Antibody recognition of a ubiquitin-like domain from Stentor coeruleus

The target, a ubiquitin-like domain-containing protein from Stentor coeruleus: MEIRIQPSEYFMSDPFTISVPYTETLENTFYTITLTLNNYQVKEMNLFYKGRKLGPMNAKLNTFGLSDGETVELRKASSSCCVLI

The starting antibody Fv: VH: DVQLQESGPSLVKPSQTLSLTCSVTGDSLDVPYLSWIRKFPGNRLEYMGYVFFNGETGYNPSLKSRISITRDTSKNQYYLDLNSVTTEDTATYYCANNPPIYWGQGTLVTVSA VL: DIVLTQSPATLSVTPGNSVSLSCRASQSIKKYLHWYQQKSHESPRLLIKAASQSMSGIPSRFSGSGSGTDFTLSINSVETEDFGMYFCQQGKTKLLTFGGGTKLEIK

The predicted pose of the binder on its target:
């Protein structure tokens, strides 16, 4: 299954496609995204589909109505928990 | 937050295999890659290689015949094996996530007869 | 193979003055250049990622600029806590590379 990733300007990347199993988890989908965006951590990332934030991390992509060729938006996650580091 | 800790011998003889362990605790979502990086006595850093969450590895070409990076997902542990060491492999060895933000404290390994 | 060349190798500065550290890549790495600080007996600390993106908790006196092959780390009004080693690192490839480092020391 191919999914088109539309990154926000924070990630400094053009849109790209990832190939994931039909039953892939959201967590492993983020890990696959880091293969292209290897300068960013998963905790900086949220995925949105049709304006809704995807979650929880153990959910399968097909439970969100995602199928081959769909576009999801990659947005910067809040990092307030990491300010003190 | 993620904590990384290197462990293993501090002294290895030439021609032997250097074996190190990286133990990962805390939020595993920050460690899709585990990397090994070393710092030589002259303060030069060298990226050694990585293992990805799906078991895929990548190795520095200068080390590719001697290096192995493996993992045990049940223990949250990662391993570096460097074969046929020489005194030129004397360095402080780090494990880190990718991008390298969380680093272990480092372990000095001396290769000496 | 992407080679990163840092200059100068050593930079002596009086606290309160400003400095710039240079990193050059052997080929274009776009903005995939990161800056680390390493003080004695510490692990490296990421200061700036993607050429100009400051990490959380990094003092505002640190800033990064550049793209392609030429990159600069600027430190405005150097403080005594800033002395140590500075490394650049390219993240364009999965196999990362580091520059040779710049030692920032008291003049």
């Amino acid at each position: 299954m191919e999914i088109r990733i539309q990154p926000s300007e924070y990630f400094m990347s053009d849109p790209f496609t990832i190939s994931v199993p039909y039953t892939e988890t959201l967590e492993n989908t983020f890990y696959t995204i880091t293969l292209t965006l290897n300068n960013y951590q998963v905790k900086e990332m949220n995925l949105f589909y049709k304006g809704r934030k995807l979650g929880p991390m153990n959910a399968k992509l097909n439970t969100f109505g995602l199928s081959d060729g769909e576009t999801v938006e990659l947005r910067k996650a809040s990092s307030s928990c990491c300010v003190l580091i | 937050d993620v904590q990384l800790q290197e462990s293993g011998p501090s002294l290895v003889k030439p021609s032997q295999t250097l074996s190190l362990t990286c133990s990962v605790t805390g939020d595993s979502l920050d460690v899709p890659y585990l990397s090994w990086i070393r710092k030589f006595p002259g303060n030069r850093l060298e990226y050694m290689g990585y293992v990805f969450f799906n078991g895929e590895t990548g190795y520095n070409p200068s080390l590719k015949s001697r290096i192995s990076i493996t993992r045990d997902t049940s223990k949250n542990q990662y391993y570096l094996d460097l074969n046929s060491v020489t005194t030129e492999d004397t360095a402080t060895y780090y494990c880190a996530n990718n991008p390298p933000i969380y680093w272990g404290q480092g372990t000095l390994v001396t290769v000496s007869a | 193979d992407i080679v990163l060349t840092q200059s100068p190798a050593t930079l002596s500065v009086t606290p309160g003055n400003s400095v710039s550290l240079s990193c050059r890549a052997s080929q274009s790495i776009k903005k995939y250049l990161h800056w680390y600080q390493q003080k004695s007996h510490e692990s490296p600390r990421l200061l700036i990622k993607a050429a100009s993106q400051s990490m959380s908790g990094i003092p505002s006196r640190f800033s990064g600029s550049g793209s392609g092959t030429d990159f600069t780390l600027s430190i405005n009004s150097v403080e005594t806590e800033d002395f140590g080693m500075y490394f650049c690192q390219q993240g364009k490839t999965k196999l990362l590379t580091f520059g040779g480092g710049t030692k920032l020391e008291i003049k």

Binder residues are marked HC (heavy chain) or LC (light chain) and numbered sequentially along each chain; unmarked residues belong to the target. All structures and binding outcomes here are computational estimates, and none has been measured.

The site has a helical face bearing Tyr31 and Leu35, which meets HC CDR-H1 and CDR-H2. Beside it, the loop from Asn38 to Gln41 meets CDR-H3 and the LC, with Tyr10, Met12, Lys43 and Glu44 nearby. Each design is made from the reference, the best design so far, and compared with it.

(1) With HC Ile101 to Asn and LC Ile29 to Val, predicted affinity rises. In CDR-H3, HC Ile101 lies against Gln41, whereas the new Asn hydrogen-bonds to it, a natural pairing of amides. LC residue 29 has no lasting target contact in either form. The bond may explain the gain, though neither edit is tested alone. This design becomes the reference.

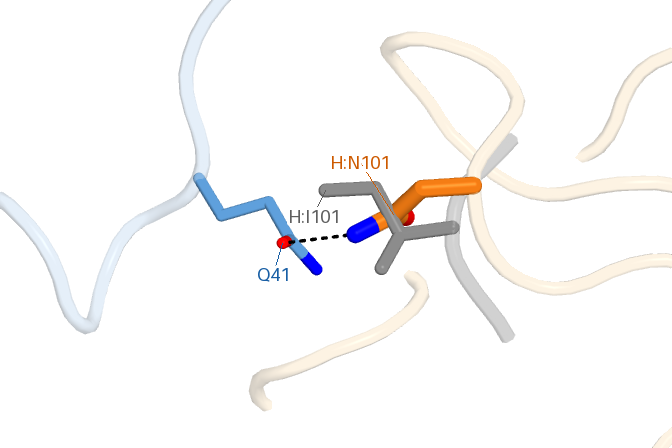
HC Ile101 to Asn beside Gln41, with the old side chain gray, the new one orange and target residues blue. Throughout, dashed lines are the polar contacts of just the one model drawn; some don't hold up in repeat predictions, and the text doesn't count them.

(2) HC Pro99 to Val with LC Gly91 to Thr lowers predicted affinity sharply, leaving no reliable model of the complex. In the reference, HC Pro99 rests against Asn39 and Tyr40, while the backbone of LC Gly91, in CDR-L3, hydrogen-bonds to Asn39. Either branched replacement could crowd this loop.

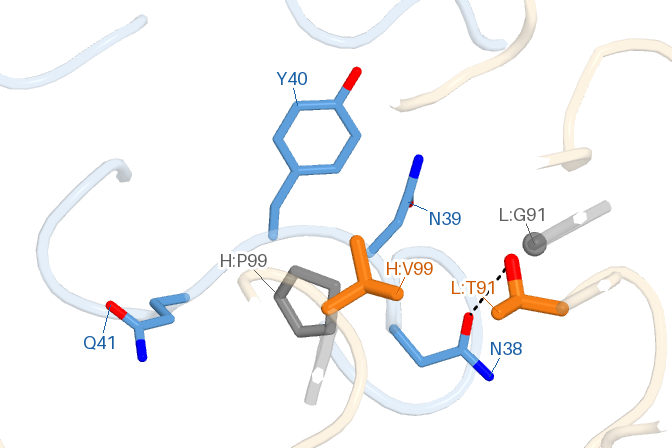
HC Pro99 to Val and LC Gly91 to Thr, with Asn38, Asn39, Tyr40 and Gln41.

(3) HC Leu29 to Ile plus LC Gly91 to Tyr comes out far behind in the prediction, with no dependable binding geometry. HC Leu29, in CDR-H1, fits against Glu27, Tyr31 and Met57. Ile keeps its hydrophobicity but changes its shape, while Tyr adds a large ring where the LC backbone approaches Asn39.

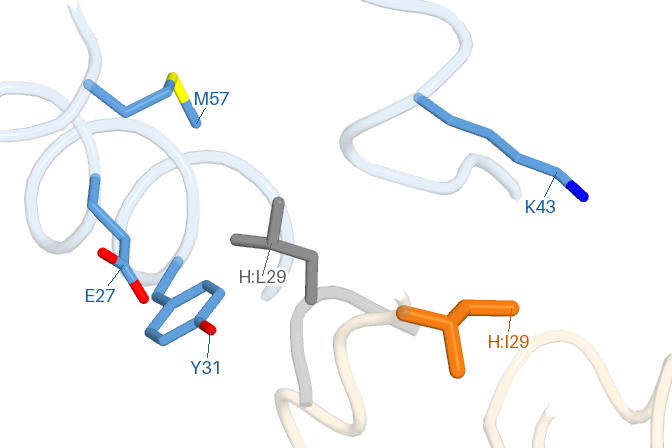
HC Leu29 to Ile, overlaid on the reference pose, with Glu27, Tyr31, Lys43 and Met57.

(4) LC Gln53 to Ile and LC Gly91 to Thr give a design predicted to bind far worse, and its placement is uncertain. LC Gln53, in CDR-L2, touches Tyr10 and hydrogen-bonds to its backbone, which an Ile side chain cannot do. Still, the recurring loss of LC Gly91 suggests a shared cause.

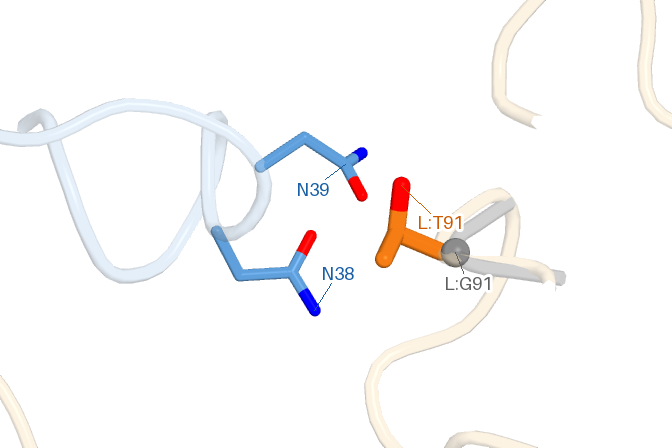
LC Gly91 to Thr, overlaid on the reference pose, with Asn38 and Asn39.

(5) After HC Leu29 to Pro and LC Gly91 to Leu, predicted affinity falls steeply and no convincing complex emerges. Pro constrains the backbone and lacks the reach of Leu toward Tyr31 and Met57. The new LC Leu again puts bulk beside Asn39, so either edit may be responsible.

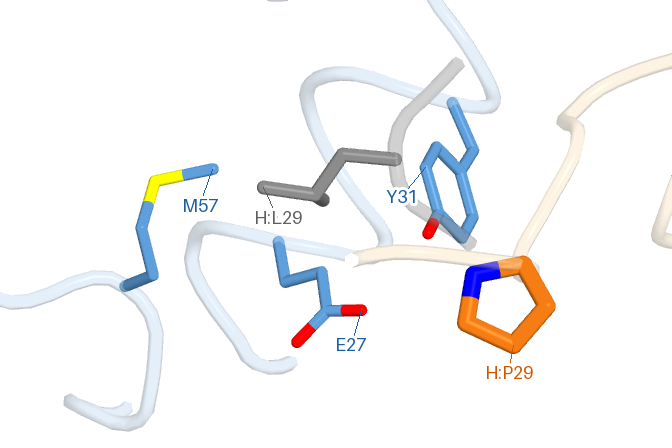
HC Leu29 to Pro, overlaid on the reference pose, with Glu27, Tyr31 and Met57.

(6) LC Lys49 to Leu with LC Ala50 to Gly is far inferior by the score and has no settled orientation. The framework residue LC Lys49 lies along Tyr40 and forms a salt bridge with Glu44. Leu lacks that charge, and Gly lacks the methyl group with which LC Ala50 meets Met12.

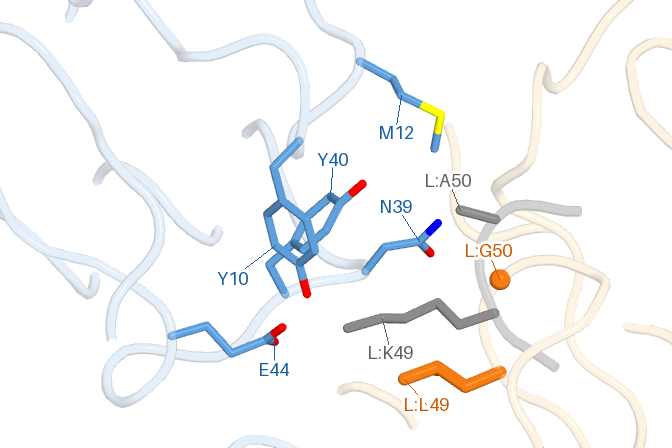
LC Lys49 to Leu and LC Ala50 to Gly, with Tyr10, Met12, Tyr40 and Glu44.

(7) HC Phe53 to Trp and LC Tyr32 to Glu greatly decrease predicted affinity, and the model cannot place the antibody reliably. HC Phe53, in CDR-H2, sits against Asn28 and Tyr31, where Trp may be too large. LC Tyr32, in CDR-L1, contacts Met12 and Asn39 and hydrogen-bonds to the Met12 backbone; a charged Glu may suit that surface poorly.

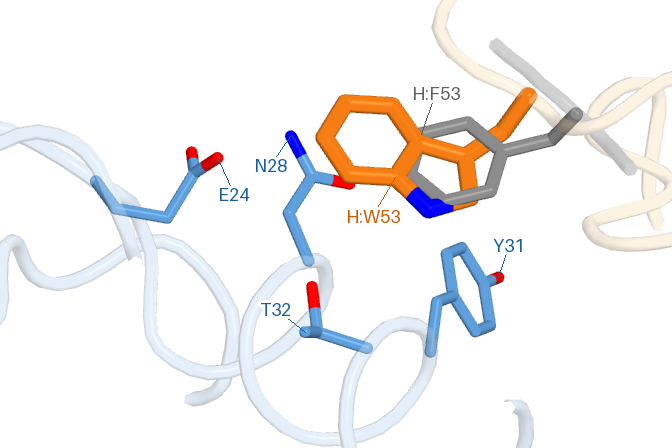
HC Phe53 to Trp, with Glu24, Asn28, Tyr31 and Thr32.

(8) HC Phe53 to Tyr with HC Pro99 to Ala leaves predicted affinity about level. Tyr keeps the ring contacts and adds a hydrogen bond to Glu24. Ala gives up Tyr40 but bonds to Asn39 through its backbone. Meanwhile, LC Tyr32 loses its bond to Met12 and LC Gly91 its bond to Asn39, so gains and losses may cancel. The reference stands.

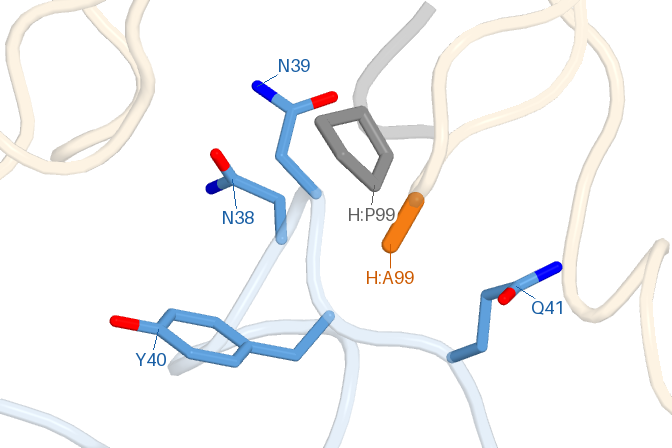
HC Pro99 to Ala, with Asn38, Asn39, Tyr40 and Gln41.

(9) HC Phe53 to Tyr, now with LC Met55 to Glu, comes out ahead in the prediction. Here the Tyr ring keeps Tyr31 but loses Asn28 and makes no bond to Glu24. LC residue 55 has no stable target contact before or after, although nearby LC Gln53 gains a hydrogen bond to Tyr40. The contacts do not clearly explain the improvement. Both edits enter the reference.

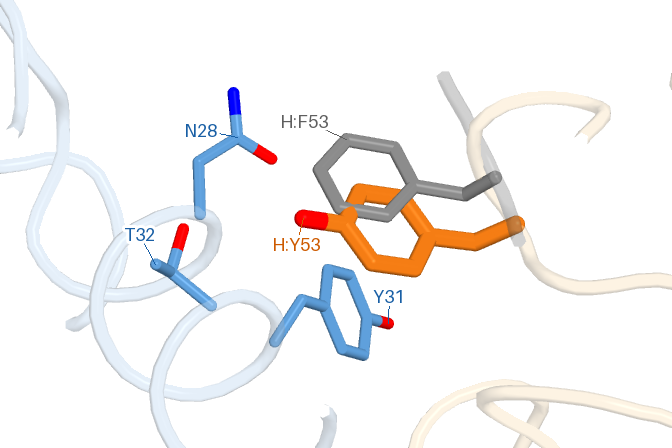
HC Phe53 to Tyr, with Asn28, Tyr31 and Thr32.

(10) With HC Asn101 to Gly and LC Gly91 to Arg, predicted affinity falls heavily and the binding mode is unresolved. Gly removes the amide that bonds to Gln41, and Arg brings a long, charged side chain to the close backbone contact with Asn39.

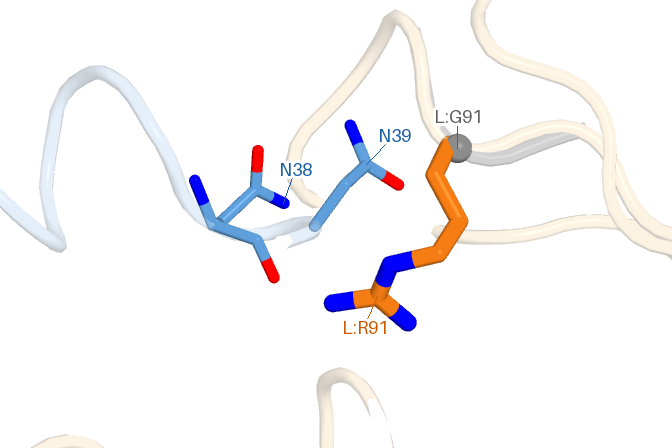
LC Gly91 to Arg, overlaid on the reference pose, with Asn38 and Asn39.

(11) LC Ala50 to Trp plus LC Lys94 to Ile is predicted to bind much worse, without a credible docked structure. LC Ala50 only grazes Met12 and Tyr40, and LC Lys94 is equally marginal at Leu35 and Asn38. Light contact need not mean spare room, and Trp may simply not fit.

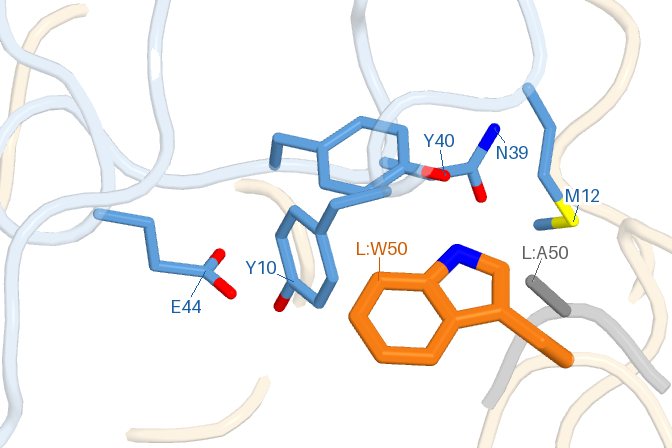
LC Ala50 to Trp, with Tyr10, Met12, Tyr40 and Glu44.

(12) HC Tyr33 to Asn, HC Asn101 to Gln and LC Gly91 to Asn together fall far behind in the prediction, again with no trustworthy complex. The first removes a ring lying against Asn38, and the second lengthens the partner of Gln41. The third suggests that even a modest polar side chain fits poorly beside Asn39.

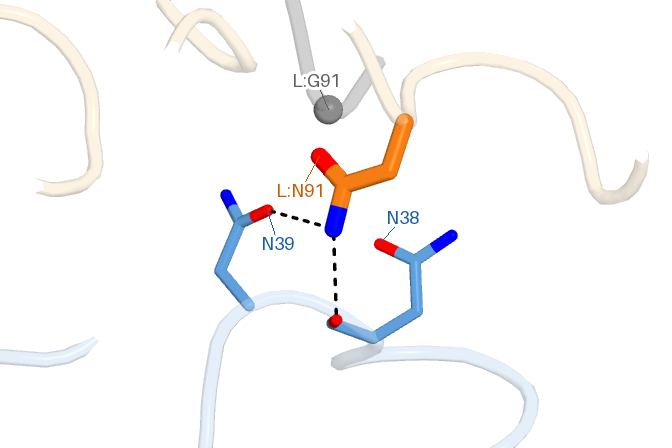
LC Gly91 to Asn, with Asn38 and Asn39.

(13) With HC Gly58 to Phe, HC Pro99 to Ala and LC Tyr32 to Gln, predicted affinity increases. Unlike Pro, Ala has a backbone NH to donate, and it now hydrogen-bonds to the Asn38 backbone while still touching Asn39. LC Gln32 gives up the Met12 bond and only brushes the target, and HC residue 58 remains out of steady contact. Elsewhere, HC Tyr33 shifts from Asn38 to Thr34, HC Tyr50 meets Leu35 and HC Tyr53 bonds to Glu24. The gain may reflect this broader reseating, and all three edits carry forward.

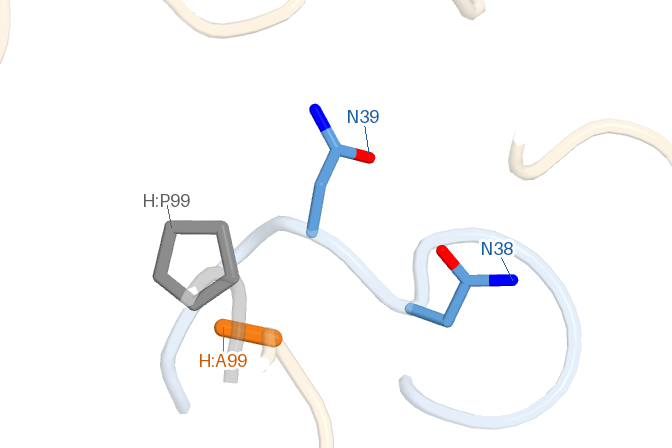
HC Pro99 to Ala, with Asn38 and Asn39.

(14) LC Lys49 to Arg with LC Gly91 to Ile is far inferior by the score. Arg preserves the contacts with Tyr10, Tyr40 and Glu44 and adds a bond to the Asn39 backbone. Ile presses against Asn39, but the backbone bond that LC Gly91 makes to Asn38 disappears, as does the bond from HC Asn98 to Asn38. Displacement of this loop is a plausible cause.

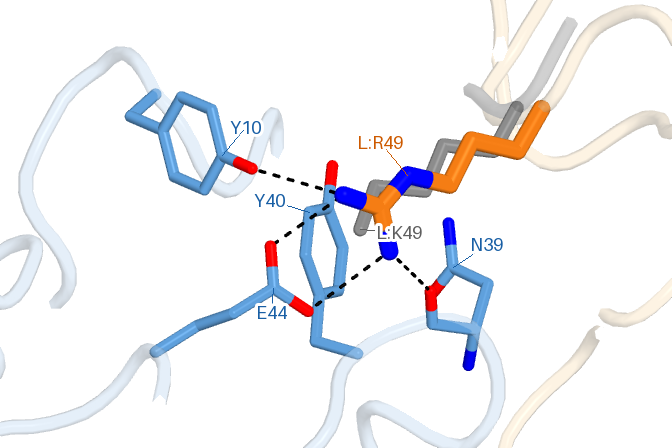
LC Lys49 to Arg, with Tyr10, Asn39, Tyr40 and Glu44.

(15) HC Asn97 to Leu and LC Lys49 to His bring a large decrease in predicted affinity. HC residue 97, in CDR-H3, loses its faint contact with Gln41. His touches Asn39 and Tyr40 but, being shorter and mostly neutral, keeps neither the Glu44 salt bridge nor the Tyr10 hydrogen bond. HC Leu29 also leaves Glu27 and Tyr31, suggesting a wider shift.

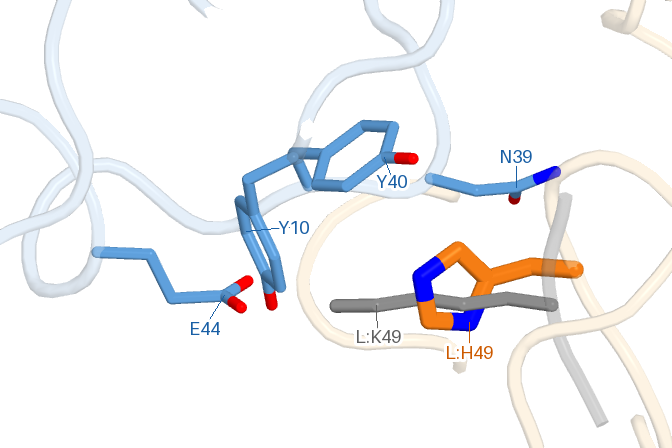
LC Lys49 to His, with Tyr10, Asn39, Tyr40 and Glu44.

(16) HC Glu56 to Ala with HC Pro100 to Leu is predicted to bind better. Neither position, in CDR-H2 and CDR-H3 respectively, holds a target contact before or after. HC Asp30 gains a hydrogen bond to Gln41, while HC Asn98 loses its bond to Asn38. The effect may be indirect, through loop shape or charge. Both edits are kept.

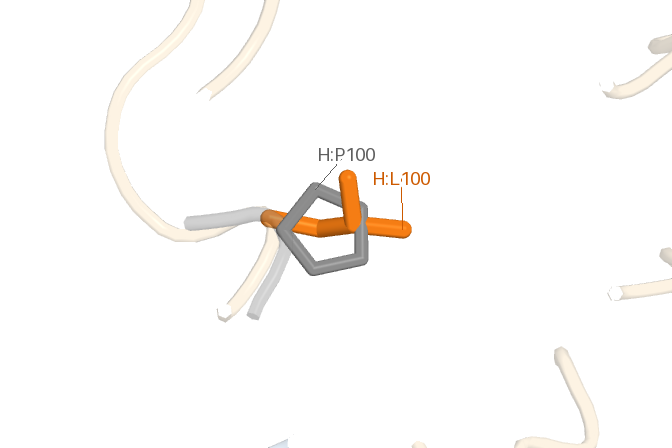
HC Pro100 to Leu, with no target residue close enough to be drawn.

Design 16 is the best overall, with a confidently modelled interface and predicted binding far better than at the start. It combines the edits of designs 1, 9, 13 and 16.

Final sequence: VH: DVQLQESGPSLVKPSQTLSLTCSVTGDSLDVPYLSWIRKFPGNRLEYMGYVFYNGATFYNPSLKSRISITRDTSKNQYYLDLNSVTTEDTATYYCANNALNYWGQGTLVTVSA VL: DIVLTQSPATLSVTPGNSVSLSCRASQSVKKQLHWYQQKSHESPRLLIKAASQSESGIPSRFSGSGSGTDFTLSINSVETEDFGMYFCQQGKTKLLTFGGGTKLEIK

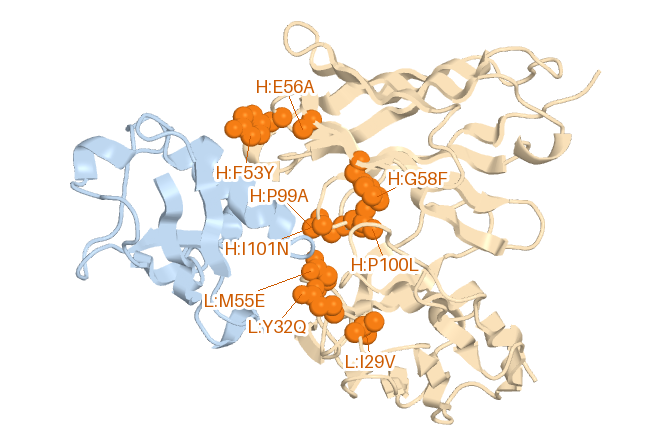
The final complex, with the target pale blue, the binder pale orange and side chains that differ from the start as orange spheres.

The predictions favor hydrophobic cover for the helical face: HC Leu29, Pro32, Tyr33, Tyr50, Phe52 and Tyr53 spread over Tyr31, Thr34 and Leu35, with the hydroxyl of HC Tyr53 reaching Glu24. Around it they favor matched polar partners: HC Asn101 and Asp30 for Gln41, HC Asp1 and Tyr102 for Lys43, LC Gln53 for Tyr10 and Tyr40, and a long, positive side chain at LC position 49 for Glu44.

At Asn38 and Asn39, they favor small residues that allow a close backbone approach, Ala or Pro at HC position 99 and especially Gly at LC position 91. Every design replacing that Gly is predicted to bind far worse, whatever the new side chain. The predictions also argue against removing the charge of LC Lys49 and, more tentatively, against Trp at LC position 50 or HC position 53. Because edits always come in combination, each of these preferences remains an inference.